The starting design is a 64-residue helical minibinder, modelled lying across a β-sheet of its target, adenosylmethionine decarboxylase. All structures and effects on binding described here are computed, not measured.

Target sequence: MNGLHLTADLYDCAADALLVDVALLTRLCHDRVAACGLQAVADCWHRFPDGPIGPGGMTGVVLLAESHLAIHTWPERGGVTLDVYVCNFGGDNSARAEALLQSLLQAFAPARQQIQRLQRGLEESA

Starting binder: SREAMRKFRALPFKTQGLVIMVEIYAMRERDPKLAREGYQLIDRVLNGKATDEDLYAMIVRLHQ

Co-folded model of the target and the binder:
């Protein structure tokens, strides 16, 4: 099954509240998904306990019709990982996934980022 | 695989989300033994042999 996987590693994000506040991050994700012409069908979040170095981070998934968005946060270093995965059988969901990624990058406001674009479904031939 | 995708999509949405969390963590995990444990858990869940509680426990381990 062919798909596009966008990964982003974000460093020193200025948006401190988004890294610790599940409700705020959930609302942001749903708003930005809708703005990109995608539809969230469900989500699932887990917040880690606070530790000696500060507030715990979180991990979450927003389920879309034939795709998903995954987010992990590490507040102690302003770190975030984003993963947008879309199945694209002739649709234009790749452009929407790119737009979603860019929208989230702006919201997290990282000082530095590293992005990869991976084609999935060809791994068996490699 | 197509069979694995069909099993995945039959899961409750919450379980689908937890499976995706484990998958993304395992894919980024530096310890190959722990990564393998994550993938093996996903397979057990797809075959009805493991639960949401097992997924939460693995997420905590992988996040460390």
């Amino acid at each position: 099954m062919n798909g596009l996987h966008l990964t982003a590693d974000l460093y020193d994000c200025a948006a401190d509240a988004l890294l610790v506040d599940v409700a705020l991050l959930t609302r942001l994700c749903h708003d930005r998904v809708a703005a990109c012409g995608l539809q969230a069908v469900a989500d699932c979040w887990h917040r880690f306990p606070d530790g000696p170095i500060g507030p715990g981070g979180m991990t979450g998934v927003v389920l879309l019709a034939e795709s998903h968005l995954a987010i992990h946060t590490w507040p102690e270093r302003g770190g975030v990982t984003l993963d947008v995965y879309v199945c694209n059988f002739g649709g234009d969901n790749s452009a929407r996934a790119e737009a979603l990624l860019q929208s989230l990058l702006q919201a997290f406001a990282p000082a530095r980022q590293q992005i990869q674009r991976l084609q999935r479904g060809l791994e068996e031939s490699a | 695989s197509r069979e694995a995708m069909r099993k995945f999509r039959a899961l409750p949405f919450k379980t689908q989300g937890l499976v995706i969390m484990v998958e993304i963590y395992a894919m980024r995990e530096r310890d190959p033994k722990l990564a393998r444990e994550g993938y093996q858990l996903i397979d057990r869940v797809l075959n009805g042999k493991a639960t949401d509680e097992d997924l939460y426990a693995m997420i905590v381990r992988l996040h460390q």

The binder's second helix supplies most of the interface. Its Phe13, Leu18, Ile20 and Met21 cover a largely nonpolar patch, while Arg28 forms salt bridges with target Asp9 and Asp83. From the fourth helix, Tyr56, Ile59 and His63 meet the rings of target His46, Phe48 and Trp74. Each candidate mutates the working design, the best binder so far, and is compared with it.

## Positions 13 and 17

What happens on mutating phenylalanine 13 to tryptophan and glycine 17 to tyrosine?

The candidate comes out far behind in the prediction. Binder Phe13 rests on target Val41, Ala42 and Leu63, and Gly17 grazes target Cys44, Val61 and Leu63. The mutant cannot be placed reliably. Crowding is plausible, but neither mutation is tested alone.

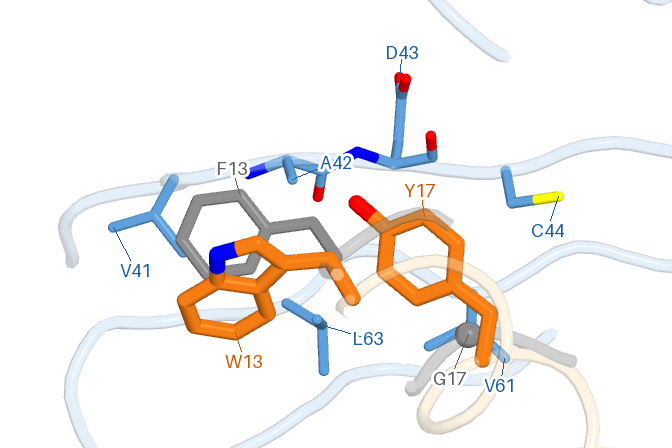
Phenylalanine 13 to tryptophan and glycine 17 to tyrosine, with old side chains gray, new ones orange, and target residues including Val41 and Leu63 blue. Only one of the repeated predictions is pictured each time, with dashes for its possible hydrogen bonds; only those that persist from model to model count as bonds in the text.

## Position 59

How does isoleucine 59 to serine fare?

It underperforms badly in silico. Binder Ile59 lies against target Phe48, and with serine no dependable binding arrangement emerges. A small polar side chain probably cannot cover that aromatic ring.

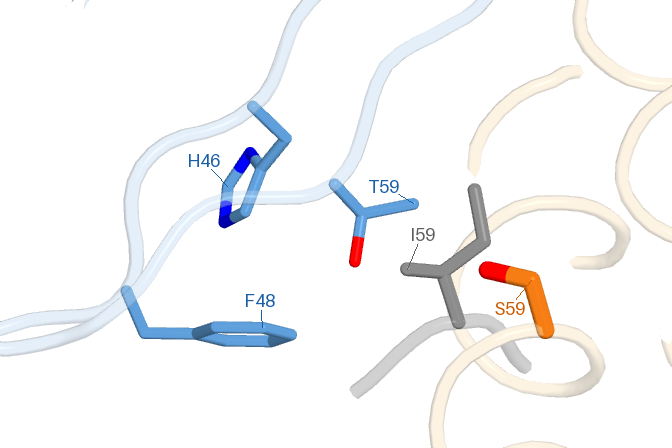
Isoleucine 59 to serine, near target His46 and Phe48.

## Position 13

What about phenylalanine 13 to tyrosine?

This candidate comes out ahead in the prediction and becomes the working design. Tyrosine keeps the ring against target Val41, Ala42 and Leu63. The unchanged contacts do not explain why the added hydroxyl helps.

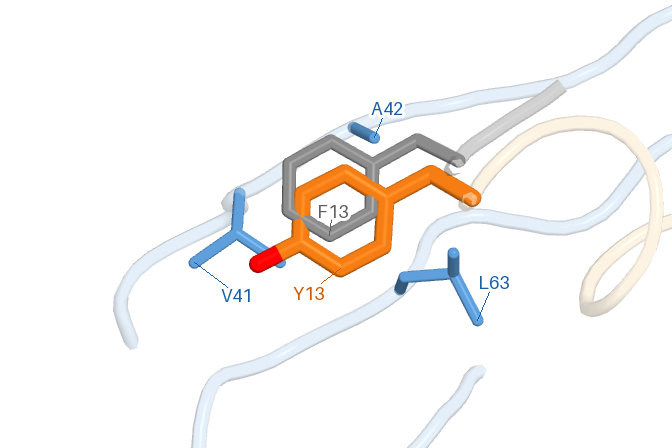
Phenylalanine 13 to tyrosine, beside target Val41, Ala42 and Leu63.

## Position 1

Does serine 1 to aspartate make a difference?

The prediction is about level, so serine stays. At the binder's tip, either residue only brushes target Glu123, probably too lightly for the new charge to matter.

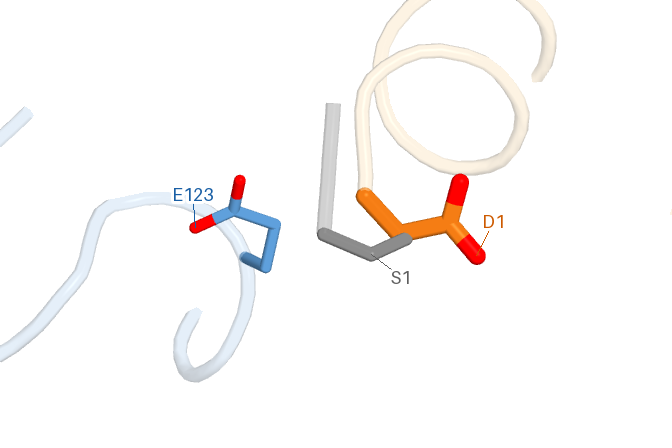
Serine 1 to aspartate, near target Glu123.

## Position 21

What follows from mutating methionine 21 to threonine?

The design falls far behind in the prediction. Binder Met21 spans target Cys44, Thr59, Gly60 and Val61, whereas threonine reaches only Thr59. The short, branched side chain appears to leave this central patch poorly filled.

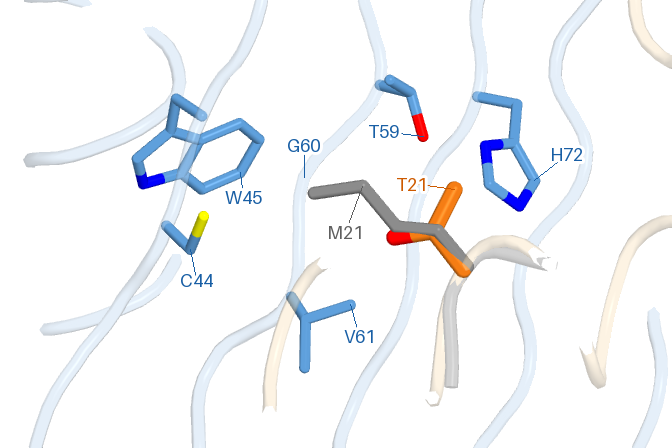
Methionine 21 to threonine, over target Cys44, Thr59 and Val61.

## Position 63

How does histidine 63 to isoleucine compare?

It underperforms by a wide margin in silico. Binder His63 touches target Phe48 and Trp74 and hydrogen-bonds to the latter. Isoleucine meets target Phe48 and His72 but gives up Trp74. Neighbouring contacts also shift, with binder Val60 replacing Ile59 against Phe48, so the lost bonds may be only part of the cost.

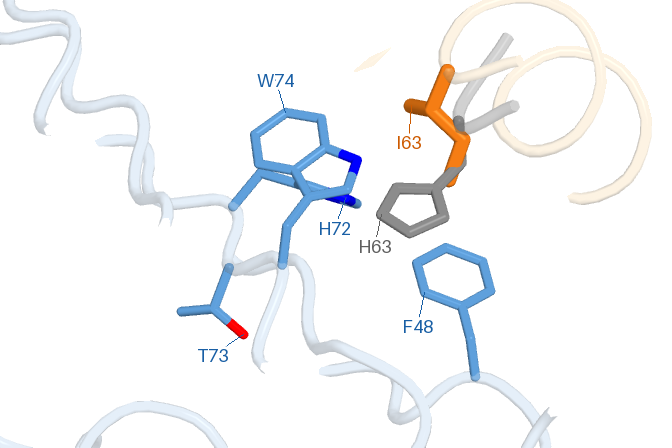
Histidine 63 to isoleucine, among target Phe48, His72 and Trp74.

## Position 5

What does methionine 5 to phenylalanine do?

It puts the candidate far behind in the prediction. Binder Met5 touches target Met1 in the starting design but has no consistent partner in the working design. With phenylalanine the binder's placement becomes uncertain, which the contacts do not explain.

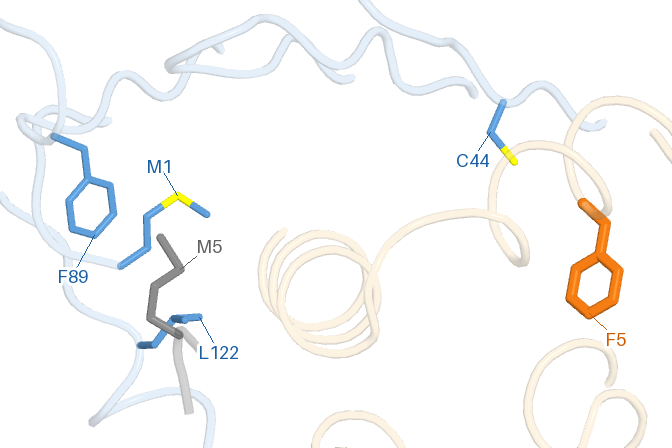
Methionine 5 to phenylalanine, overlaid on the earlier design's pose, with target Met1, Cys44, Phe89 and Leu122.

## Positions 21 and 59

What if methionine 21 to tryptophan is paired with isoleucine 59 to tyrosine?

The pair underperforms heavily in silico. Binder Met21 fits against the sheet around target Gly60, and Ile59 against target Phe48, but the mutant yields no trustworthy complex. Either larger ring might be too bulky for its site.

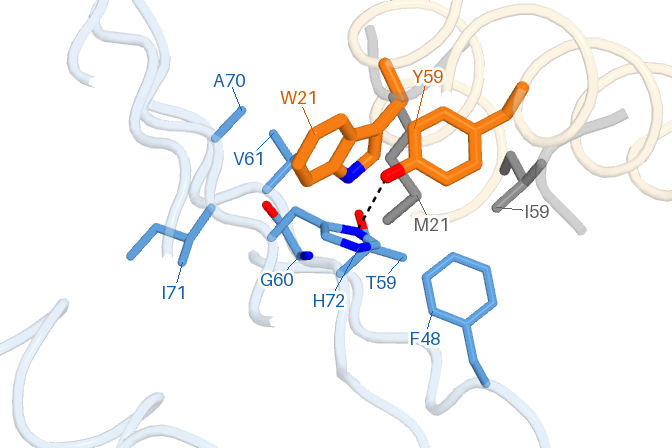
Methionine 21 to tryptophan and isoleucine 59 to tyrosine, near target Phe48, Gly60 and Val61.

## Position 56

Where does tyrosine 56 to leucine leave the design?

It outperforms the working design in silico and is carried forward. Tyrosine only skims target His46, while leucine settles against it, and binder Val60 gains contact with target Phe48. The smaller side chain may let the fourth helix sit more snugly.

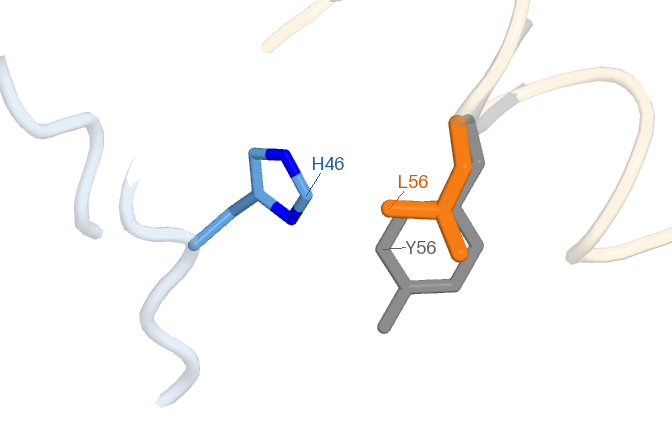
Tyrosine 56 to leucine, beside target His46.

## Positions 4 and 28

How do alanine 4 to glutamate and arginine 28 to alanine fare together?

They come out far behind in the prediction. Binder Ala4 has no regular target partner, but Arg28 pairs with target Asp9 and Asp83, touches Thr81 and hydrogen-bonds to the Leu82 backbone. The mutant has no reliable placement. Losing those salt bridges is the likelier cause, though the glutamate could contribute.

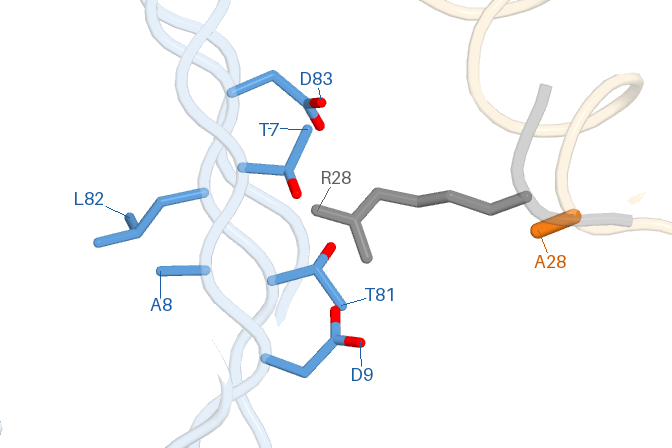
Arginine 28 to alanine, near target Asp9, Thr81 and Asp83.

## Positions 20 and 60

What comes of isoleucine 20 to methionine with valine 60 to tyrosine?

This candidate underperforms in silico. Methionine keeps isoleucine's contacts with target Val61 and His68. Tyrosine retains target Phe48, adds Pro49 and hydrogen-bonds to His46. These extra contacts do not account for the setback, and neither mutation can be singled out.

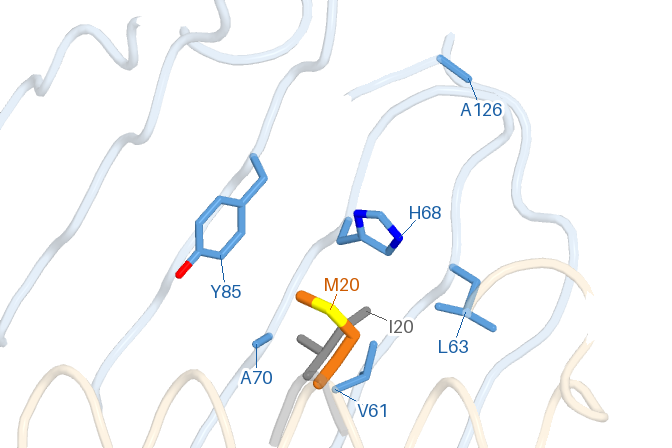
Isoleucine 20 to methionine, beside target Val61 and His68.

## Position 63

What is the effect of histidine 63 to asparagine?

The prediction puts it far behind. Asparagine keeps target Phe48 but trades Trp74 for His72, forming a hydrogen bond there while binder Tyr25 loses its own bond to His72. Polarity alone seems unable to replace the histidine ring.

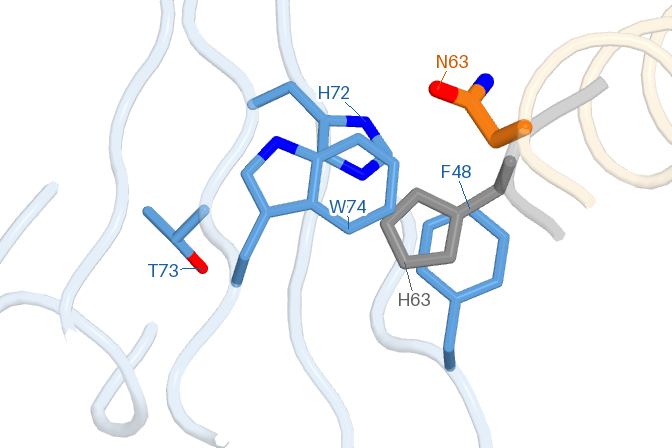
Histidine 63 to asparagine, among target Phe48, His72 and Trp74.

## Positions 9 and 24

What happens with arginine 9 to tyrosine and isoleucine 24 to serine?

The candidate comes out far ahead in the prediction, and both mutations join the working design. Binder Arg9 only grazes target Met1 and Glu66, whereas tyrosine rests on Glu66. Binder Ile24 presses a nonpolar group against target Asp83, while serine hydrogen-bonds to both Asp83 and His72. A hydroxyl plausibly suits that polar spot better, though the credit cannot be divided between the mutations.

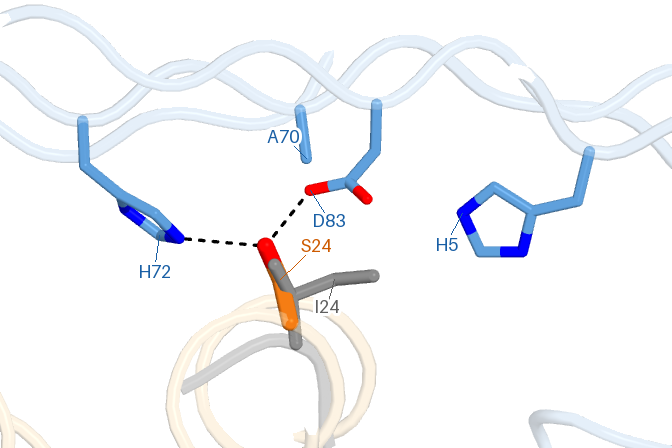
Isoleucine 24 to serine, beside target His72 and Asp83.

## Positions 46 and 63

How about leucine 46 to arginine together with histidine 63 to valine?

The combination underperforms in silico. Binder Leu46 hardly reaches target Glu124, and arginine finds no lasting partner. Valine keeps target Phe48 but loses histidine's packing and hydrogen bonds with Trp74, the more probable source of the decline.

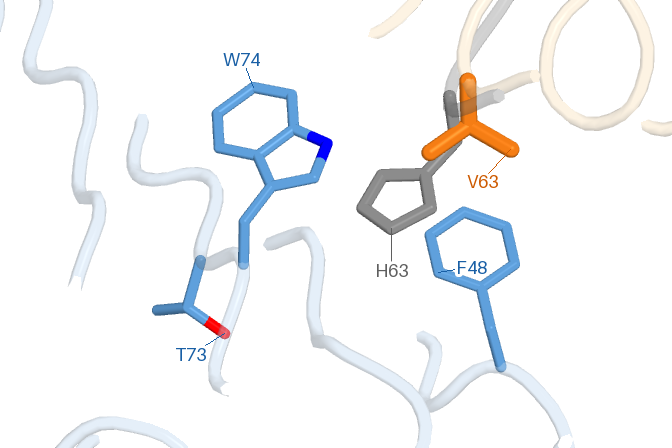
Histidine 63 to valine, near target Phe48 and Trp74.

## Position 23

How does the design respond to glutamate 23 to serine?

It performs about the same in silico, and glutamate is retained. Binder Glu23 sits against the like-charged target Glu123, while serine touches target Ser125 and hydrogen-bonds to its backbone. Relieving this apparent repulsion brings no clear predicted gain.

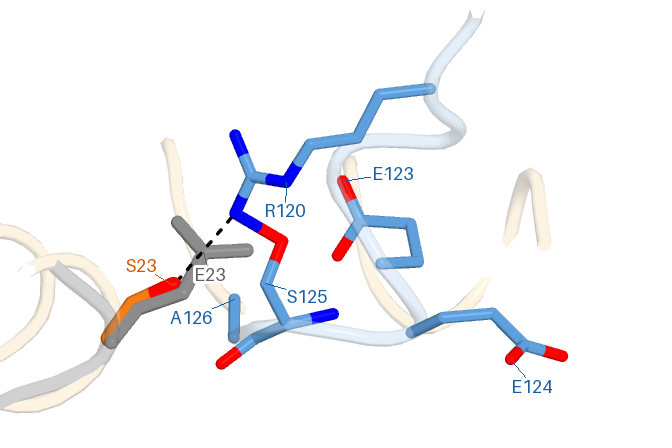
Glutamate 23 to serine, near target Glu123 and Ser125.

## Position 42

What does isoleucine 42 to valine bring?

The prediction hardly moves, so the working design stands. Binder Ile42, on the third helix, only brushes target Glu124, and valine makes no steady contact. There seems to be little to lose here.

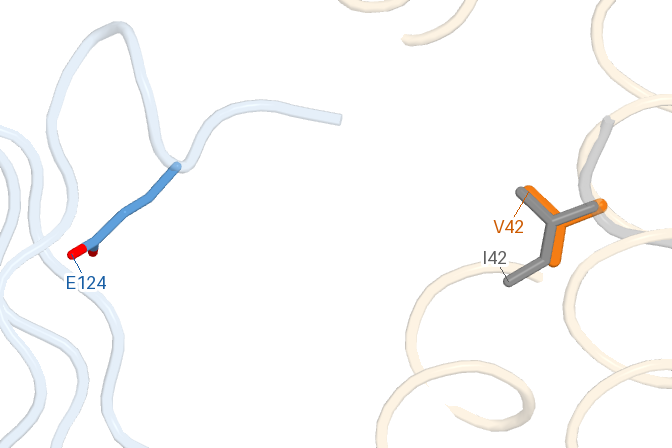
Isoleucine 42 to valine, near target Glu124.

## Position 63

Does histidine 63 to aspartate change the picture?

It underperforms severely in silico. Aspartate keeps contact with target Phe48 and still hydrogen-bonds to Trp74, but loses histidine's packing and backbone hydrogen bond with that residue. The ring's fit appears to matter alongside its polarity.

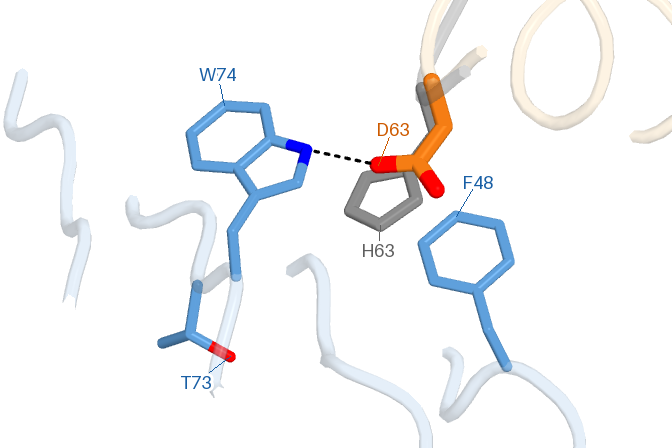
Histidine 63 to aspartate, beside target Phe48 and Trp74.

## Positions 13 and 25

What results from tyrosine 13 to phenylalanine plus tyrosine 25 to histidine?

This candidate comes out behind in the prediction. Phenylalanine undoes an earlier gain and here loses target Val41. Binder Tyr25 touches target Thr59, His72 and Trp74 and hydrogen-bonds to His72, whereas histidine merely touches His72. Both mutations may contribute, despite new contacts elsewhere with target Trp45 and Thr73.

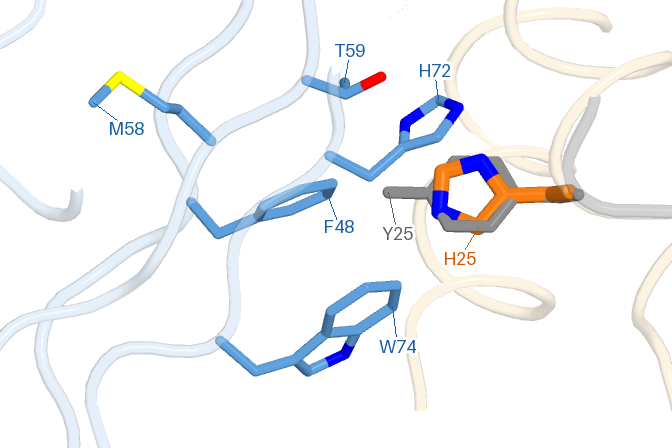
Tyrosine 25 to histidine, among target Thr59, His72 and Trp74.

## Positions 21 and 25

How do methionine 21 to histidine and tyrosine 25 to glutamine compare with the working design?

Together they underperform greatly in silico. Histidine hydrogen-bonds to target Thr59 and His72 but abandons Cys44, Gly60 and Val61. Glutamine bonds to target Thr81 instead of His72. Binder Ser24 also loses target His72, and binder Tyr13 loses target Val41. The new polar contacts apparently cannot repay the lost packing and bonds.

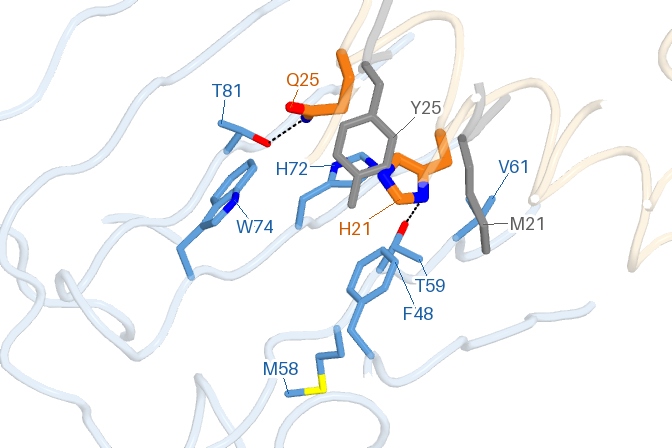
Methionine 21 to histidine and tyrosine 25 to glutamine, near target Thr59, His72 and Thr81.

## What the target favors

The best design overall comes out far ahead of the start in the prediction. It carries phenylalanine 13 to tyrosine, tyrosine 56 to leucine, arginine 9 to tyrosine and isoleucine 24 to serine.

Final binder: SREAMRKFYALPYKTQGLVIMVESYAMRERDPKLAREGYQLIDRVLNGKATDEDLLAMIVRLHQ

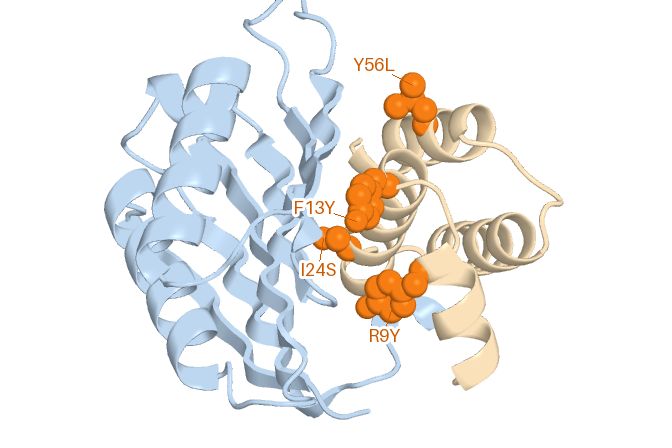
The final complex, with the target pale blue, the binder pale orange and side chains that differ from the start as orange spheres.

The predictions favor a second helix that matches the changing chemistry of the sheet. Over the nonpolar patch around target Val41, Val61 and Leu63, that means tyrosine at binder position 13, nonpolar Leu18 and Ile20, and a long, flexible methionine at 21. Toward target His72, Asp83 and Asp9, the favored design offers a small hydroxyl at 24, a hydrogen-bonding aromatic ring at 25 and a positive charge at 28. Those three preferences, like that for binder Tyr9 against target Glu66, rest on paired mutations.

On the fourth helix, the predictions favor leucine at 56 against target His46, isoleucine at 59 against target Phe48, and histidine at 63 to both pack and hydrogen-bond with target Trp74.

They argue against replacing binder His63, putting short polar residues at 21 or 59, or placing phenylalanine at 5. Bulkier rings at 13 and 17 together, or at 21 and 59 together, also fare poorly. The mutations tried at peripheral positions 1, 23 and 42 leave predicted binding about where it is.